# Fitting a nanobody to the UPF0102 protein E6H06_13790

How does a binder cover exposed hydrophobic side chains while satisfying the charged groups between them? This site on the UPF0102 protein E6H06_13790, from Bacteroidota, mixes leucine and phenylalanine with aspartate, glutamate and lysine on a helical surface, beside a loop bearing arginine and histidine.

Target sequence: MASHNQLGKEAEQMAVNYLVEKGYEILHCNWRYSRYEIDIIGKKNNLLRIIEVKSLKTSDLRYPEESVTRKKFRFLLKAADEFLFQNQQYRHVQFDILSIVLHPEKEPEYFLIEDVFL

Starting nanobody: QLQLVESGGGLVQPGGSLRLSCAASGFPFGFFPMAWVRQPHGKGLEYIATISPYGKATWYSDSVKGRFTISRDNAKNTLYLQMNSLKPEDTAMYYCAKTNGSDDVEELQGYKGQGTQVTVSS

Backbone model:
């Protein structure tokens, strides 16, 4: 199965709620066109944000050590190119990563990294 | 060490065409939007065009829209500007620049090459 990191409904809502609290305006969730997909497209400080959301359930791990791979980043760049082609009012983009760590017995932990570059 | 080397300028008659090239090195070219700006003699920098990292989206100033075409070849780390229907007003030093997508010439000054002269004259 050529699985990609598609958000479940609950994880998507958690991400949206957290990002809105952090000052983001949400424009799209699960934006798709052709082979391209972007988890969340938002705006903050008048700048378009391409947001990759990661979620992890763990019983033994404290924090995910995984960063966005170079391959995934290139994919996001291509998807952003297509979005910008369709929405020419935007020119500046920034890539953000939101990691959500789900715990069975406590509140989720959120780690937001803004302005990710390779 | 970011390096941008523009070429392809020259003398051309009004209505003519030129194709400018910009050879890039010292950074991962295909990950960045790129721009062209120009500077007429004795004047400030003027924004011309921007292209997204994979070339899908392009933007143009009103002064060149419909006449100029920005493009890139990421396999060759090269940016291009095809200039058609040239006018005397297009006479300027032309520079390519690495950008974050901005058309603000003050932000672009720190990331441009040495330029190539285009002169449009009868």
């Amino acid at each position: 199965m050529a699985s990609h990191n598609q958000l479940g409904k609950e994880a998507e809502q958690m991400a949206v709620n957290y990002l809105v609290e952090k000052g983001y305006e949400i424009l799209h969730c699960n934006w798709r066109y052709s082979r391209y997909e972007i988890d969340i497209i938002g705006k903050k400080n008048n700048l378009l944000r391409i947001i990759e959301v990661k979620s992890l359930k763990t019983s033994d791990l404290r924090y995910p050590e995984e960063s966005v791979t170079r391959k995934k980043f290139r994919f996001l760049l291509k998807a952003a190119d297509e979005f910008l082609f369709q929405n020419q009012q935007y020119r500046h983009v920034q890539f953000d990563i939101l990691s959500i760590v789900l715990h069975p017995e406590k509140e989720p932990e959120y780690f937001l990294i803004e302005d990710v570059f390779l | 060490q970011l390096q941008l080397v523009e070429s392809g300028g020259g003398l051309v008659q009004p209505g003519g065409s030129l194709r400018l090239s910009c050879a890039a090195s010292g950074f991962p070219f295909g990950f960045f939007p790129m721009a062209w700006v120009r500077q007429p003699h004795g004047k400030g920098l003027e924004y011309i065009a921007t292209i997204s990292p994979y070339g899908k989206a392009t933007w143009y100033s009103d002064s060149v829209k419909g006449r100029f075409t920005i493009s890139r070849d990421n396999a060759k780390n090269t940016l291009y500007l095809q200039m058609n229907s040239l006018k005397p007003e297009d006479t300027a030093m032309y520079y390519c620049a690495k950008t974050n997508g901005s058309d603000d010439v003050e932000e672009l000054q720190g990331y441009k090459g040495q330029g190539t002269q285009v002169t449009v004259s009868s």

All structures here are computed, and each effect reflects how a prediction model rates the interface, with nothing measured. Numbering is sequential along each chain and follows no antibody scheme. Mutations are always in the binder, and each variant is compared with the parent sequence, the best design up to that point.

## Along the helical surface

The binder's Tyr54 rests against target Leu77, Lys78 and Asp81, with a backbone hydrogen bond to Asp81. What happens to binding with Y54L?

Predicted binding stays put, and the parent sequence is kept. Leucine makes the same contacts, so the ring appears dispensable, although binder Phe31 loses touch with target Arg74.

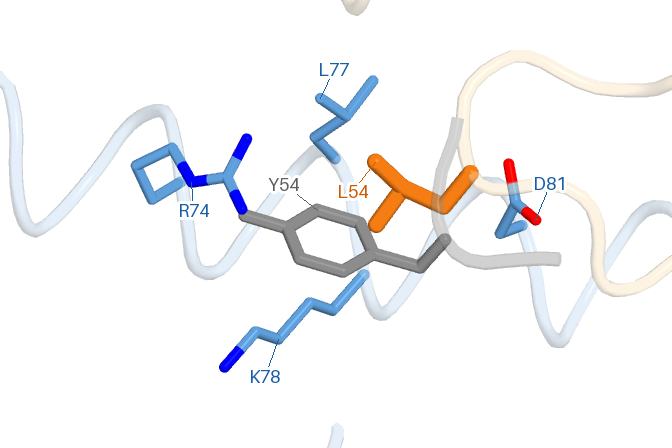
Y54L beside target Arg74, Leu77, Lys78 and Asp81, with the old side chain gray, the new one orange and target residues blue. Only one of the repeated predictions is pictured each time, with dashes for its possible hydrogen bonds; a bond that most other predictions lack is treated as absent in the text.

Binder Phe31 lies against the target's Arg70, Arg74, Leu77 and Leu118. Does F31D compromise recognition?

Yes, severely, according to the prediction. The variant finds no reliable binding position. Despite the nearby arginines, a small charged side chain is probably a poor substitute for a ring that covers leucines.

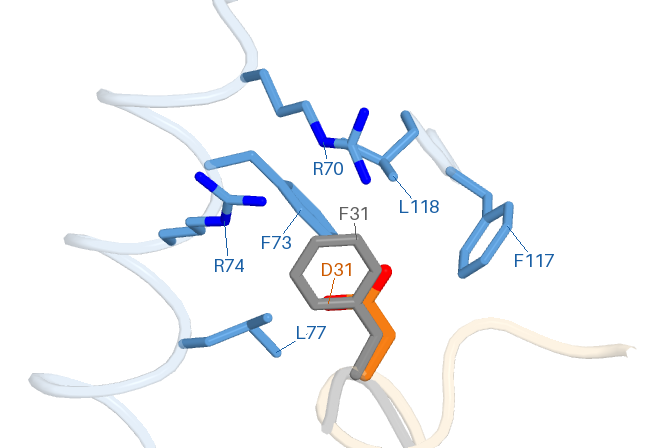
F31D laid onto the parent's pose, with target Arg70, Phe73, Arg74, Leu77, Phe117 and Leu118.

Does P33V, which replaces a proline with no steady target contact, make this a better binder?

No, it is predicted to make a worse one. The complex is too uncertain for its contacts to explain why.

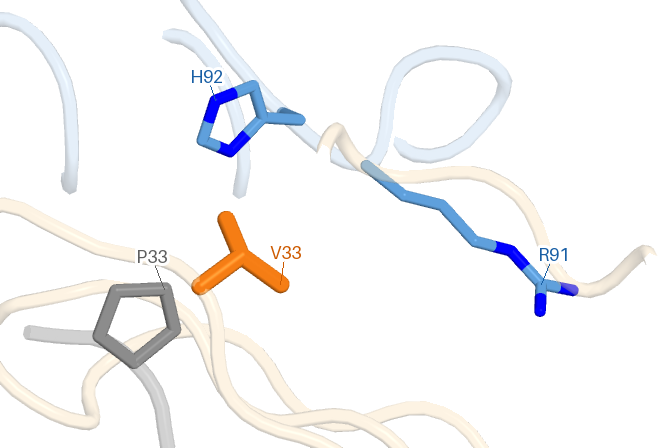
P33V near target Arg91 and His92.

## Around the target's polar loop

Binder Ser52 and Asn100 hydrogen-bond to target Asp81 and His92, respectively. Is binding gained or reduced with S52T/N100D?

Computed binding is greatly reduced, and the binder cannot be placed with confidence. Either hydrogen bond may be disturbed, but the two mutations cannot be judged separately.

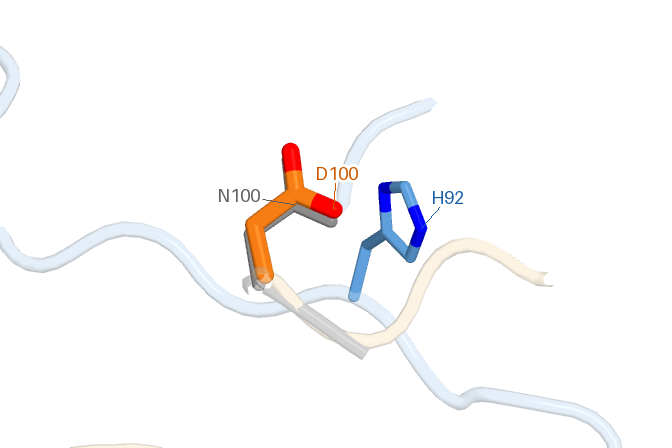
N100D from this variant laid onto the parent's pose, beside target His92.

Binder Phe31 covers the patch around target Leu77, while the backbone of binder Ser102 hydrogen-bonds to target His92. What happens with F31Y/S102H?

Predicted binding decreases sharply, leaving no dependable structure. Both side chains grow, and either or both could be responsible.

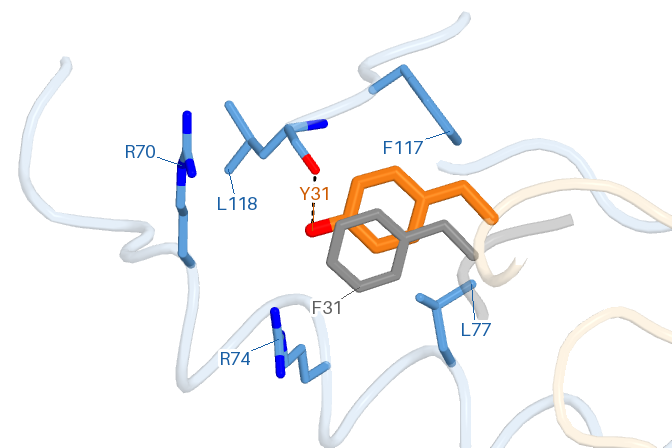
F31Y among target Arg70, Arg74, Leu77, Phe117 and Leu118.

Given that binder Ser102 bonds to target His92 through its backbone, does S102A compromise recognition?

Yes, modelled recognition suffers, and the binder's placement becomes uncertain. Alanine has the same backbone groups, so the serine hydroxyl may help shape the binder's loop.

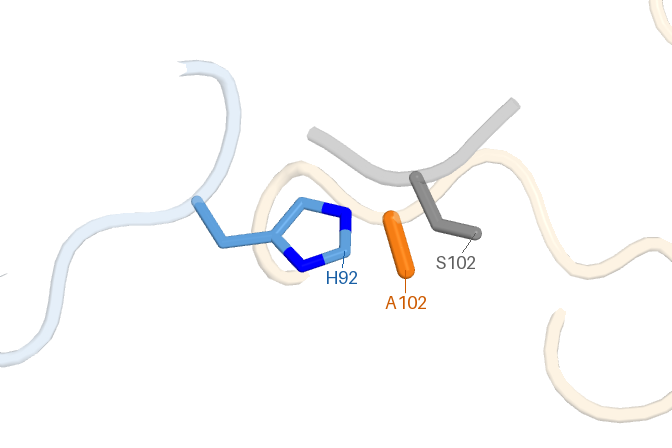
S102A beside target His92.

Binder Trp59 packs against target Leu84 and Arg91 and hydrogen-bonds to the backbone of Gln88. Does W59Q improve the binder?

No, it is expected to bind far worse, and no clear arrangement emerges. Glutamine can donate a hydrogen bond, but presumably cannot replace the broad face of the indole ring.

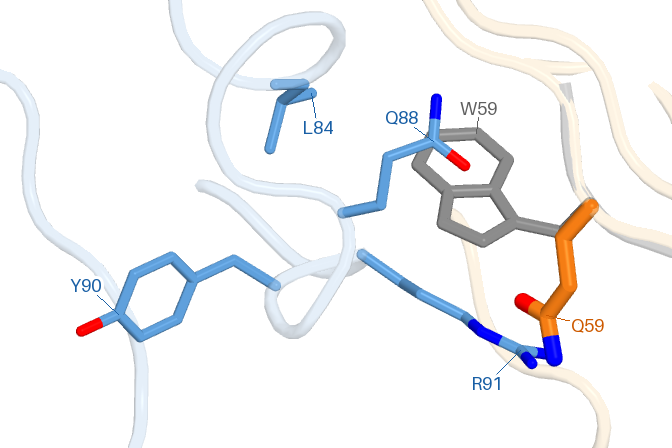
W59Q laid onto the parent's pose, with target Leu84, Gln88, Tyr90 and Arg91.

Is binding gained or reduced with W59E, which replaces the same tryptophan beside target Leu84 and Arg91?

It is greatly reduced in the prediction, again without a trustworthy structure. Glutamate could in principle pair with arginine, but that apparently cannot repay the loss of both ring and hydrogen-bond donor.

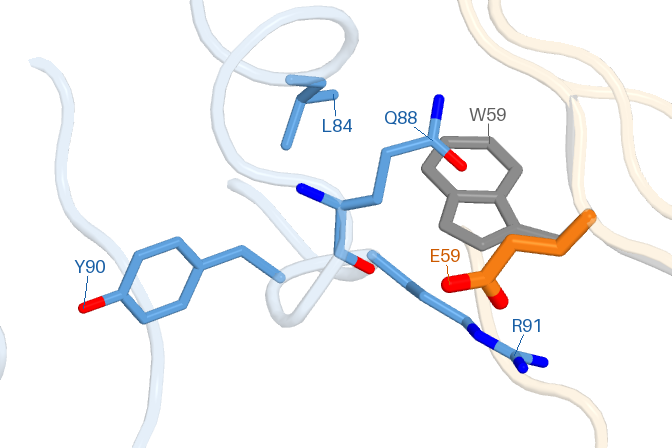
W59E laid onto the parent's pose, with target Leu84, Gln88, Tyr90 and Arg91.

Binder Gly101 only grazes target Arg91 and His92. What does G101I do to binding?

Computed binding falls steeply, and the binder has no settled position. A bulky, β-branched residue may crowd this loop or restrict its backbone.

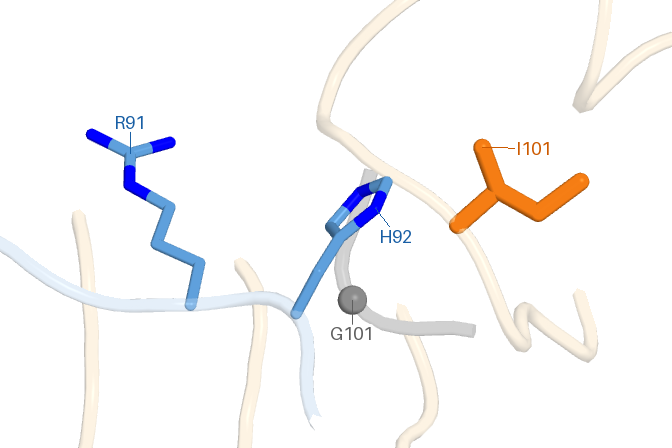
G101I laid onto the parent's pose, near target Arg91 and His92.

## From the target's C-terminus across the site

Binder Phe32 touches target Phe117, and binder Tyr54 meets target Leu77, Lys78 and Asp81. Does F32H/Y54L compromise recognition?

No, predicted recognition improves, and this variant becomes the parent sequence. The new His32 hydrogen-bonds to the backbone of target Phe117, while the leucine keeps the tyrosine's contacts. Since Y54L alone changes little, the new bond is the likelier source of the gain, though the mutations may cooperate.

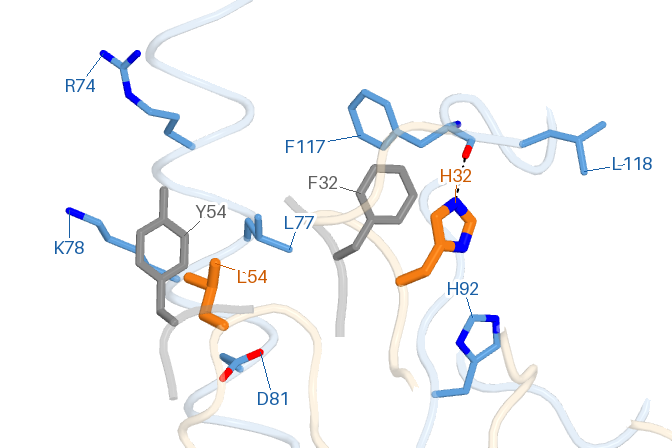
F32H/Y54L with target Arg74, Leu77, Lys78, Asp81, His92, Phe117 and Leu118.

Binder Thr50 scarcely reaches target Arg91. Does T50A make a better binder?

Yes, in the model it does, and the mutation is carried forward. Alanine packs against target Arg91, which loses a hydrogen bond to binder Tyr47. Binder His32 gains packing against target Phe117, and binder Asp103 a hydrogen bond to target His92. The smaller side chain may let the surfaces settle together.

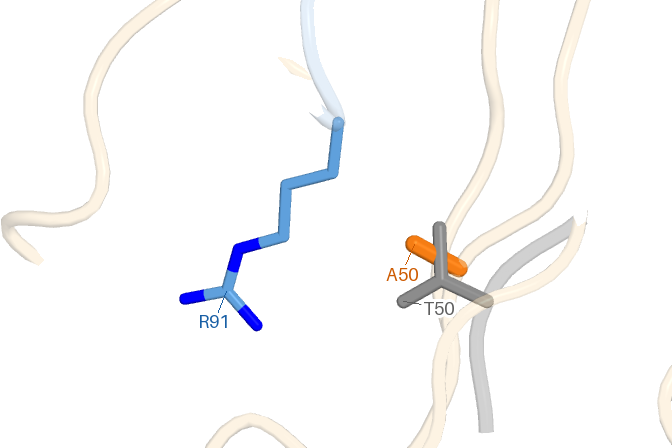
T50A beside target Arg91.

Binder Gly101 now brushes target Asn46, Leu47 and His92. Is binding gained or reduced with G101N?

Neither: predicted binding is about the same, so glycine stays. Asparagine forms a backbone hydrogen bond to target His92, a reminder that an added bond need not bring a net gain.

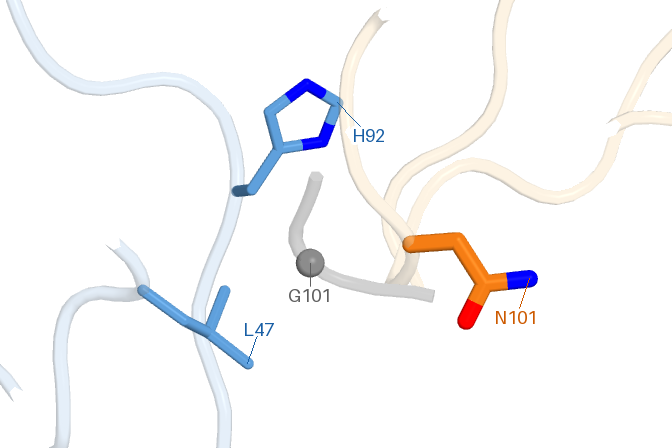
G101N near target Leu47 and His92.

In the current parent sequence, binder Pro33 rests on target Val93. What happens if P33V is introduced here?

Predicted binding increases, and valine joins the parent sequence. It packs against target Arg91 and His92, and binder Pro28 reaches target Phe117, although binder Thr99 and Asp103 give up their contacts with target His92. Because P33V hurts the starting design, the intervening mutations probably create a setting in which valine fits.

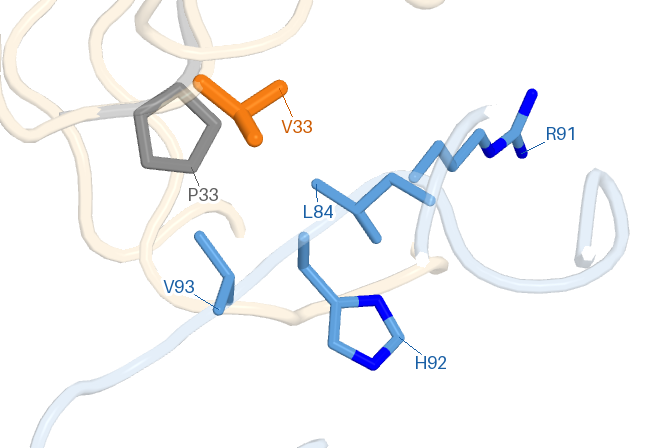
P33V among target Leu84, Arg91, His92 and Val93.

## The patch around target Leu77

Binder Pro53 sits against target Leu77 and Val93. Does P53K compromise recognition?

Yes, computed recognition is badly compromised, with no credible pose. Lysine probably forces a long, charged side chain into a hydrophobic spot while removing proline's restraint on the loop.

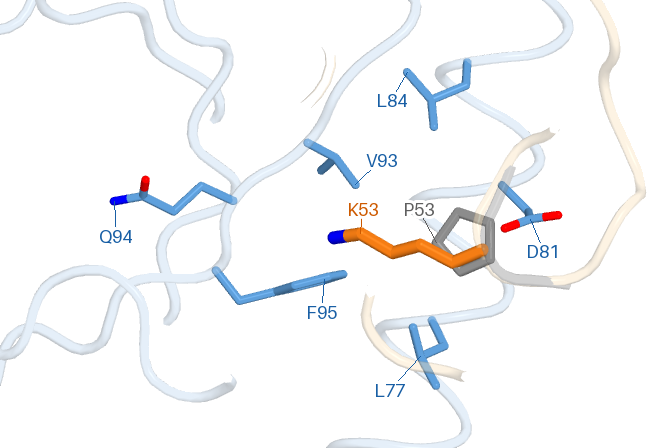
P53K laid onto the parent's pose, with target Leu77, Asp81, Leu84, Val93, Gln94 and Phe95.

Binder Leu54 contacts target Leu77, Lys78 and Asp81. Does restoring tyrosine with L54Y give a better binder?

No, a worse one is predicted. Tyrosine retains target Lys78 and Asp81 but loses Leu77, while binder Thr99 regains its hydrogen bond to target His92. Leucine seems to fit the helix better in this parent sequence, although the two are interchangeable in the starting design.

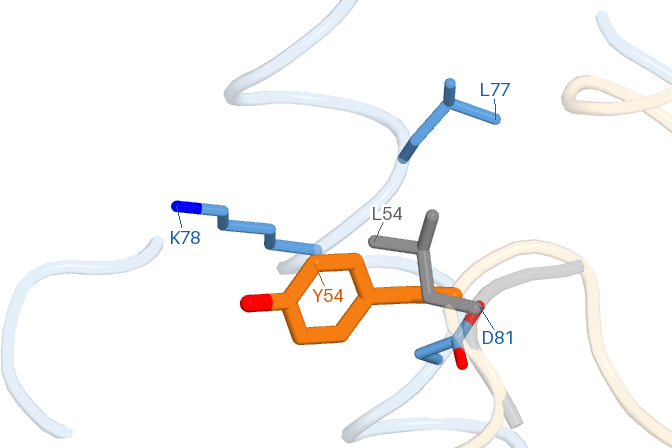
L54Y beside target Leu77, Lys78 and Asp81.

Binder Phe31 now lies against target Leu77 and Phe117. Is binding gained or reduced with F31Y alone?

Neither; it is essentially unchanged in the model, and phenylalanine is kept. Tyrosine's ring makes the same contacts. This casts suspicion on S102H in the earlier pair, though the parent sequence has since changed.

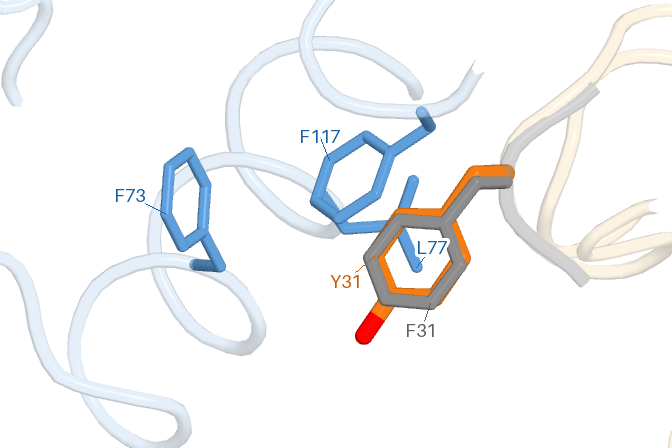
F31Y with target Phe73, Leu77 and Phe117.

What happens to binding when L54H replaces the leucine that meets target Leu77, Lys78 and Asp81?

Predicted binding drops sharply. Histidine keeps all those contacts, including the backbone hydrogen bond, so they do not explain the loss. Its polar ring may be a poorer partner for the hydrocarbon surface of target Leu77 and Lys78.

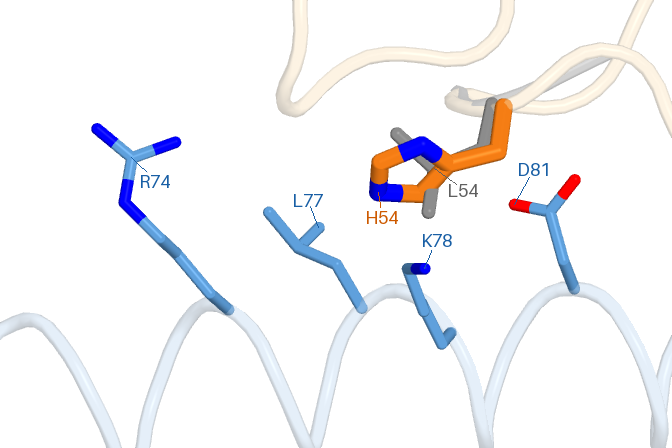
L54H beside target Arg74, Leu77, Lys78 and Asp81.

## The whole interface

The best design carries F32H/P33V/T50A/Y54L. It has a confidently modelled interface and is predicted to bind far better than the start.

Final sequence: QLQLVESGGGLVQPGGSLRLSCAASGFPFGFHVMAWVRQPHGKGLEYIAAISPLGKATWYSDSVKGRFTISRDNAKNTLYLQMNSLKPEDTAMYYCAKTNGSDDVEELQGYKGQGTQVTVSS

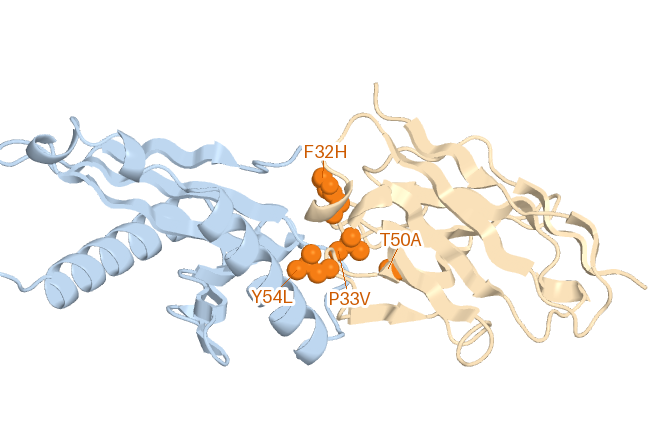
The final complex, with the target pale blue, the binder pale orange and side chains that differ from the start as orange spheres.

What does this target want from a binder?

Along the helix, the predictions favor hydrophobic cover beside polar anchors. The binder covers target Leu77 with Pro53, Leu54 and an aromatic ring at position 31. Its Ser52 and the backbone of positions 54 to 56 hydrogen-bond to target Asp81, and its Lys56 pairs with target Glu82.

At the polar loop, they favor the binder's broad Trp59 and small Ala50, with Val33 once the other mutations are present. Binder position 101 accepts glycine or asparagine, serine is preferred to alanine at 102, and Asp103 forms a salt bridge with target Arg91. At the target's C-terminus, binder His32 offers both packing and a hydrogen bond.

The predictions argue against aspartate at binder position 31, lysine at 53, histidine or tyrosine at 54 in the final design, glutamine or glutamate at 59, and isoleucine at 101. Above all, they favor keeping hydrophobic contacts intact, even where a nearby charge seems to invite a salt bridge.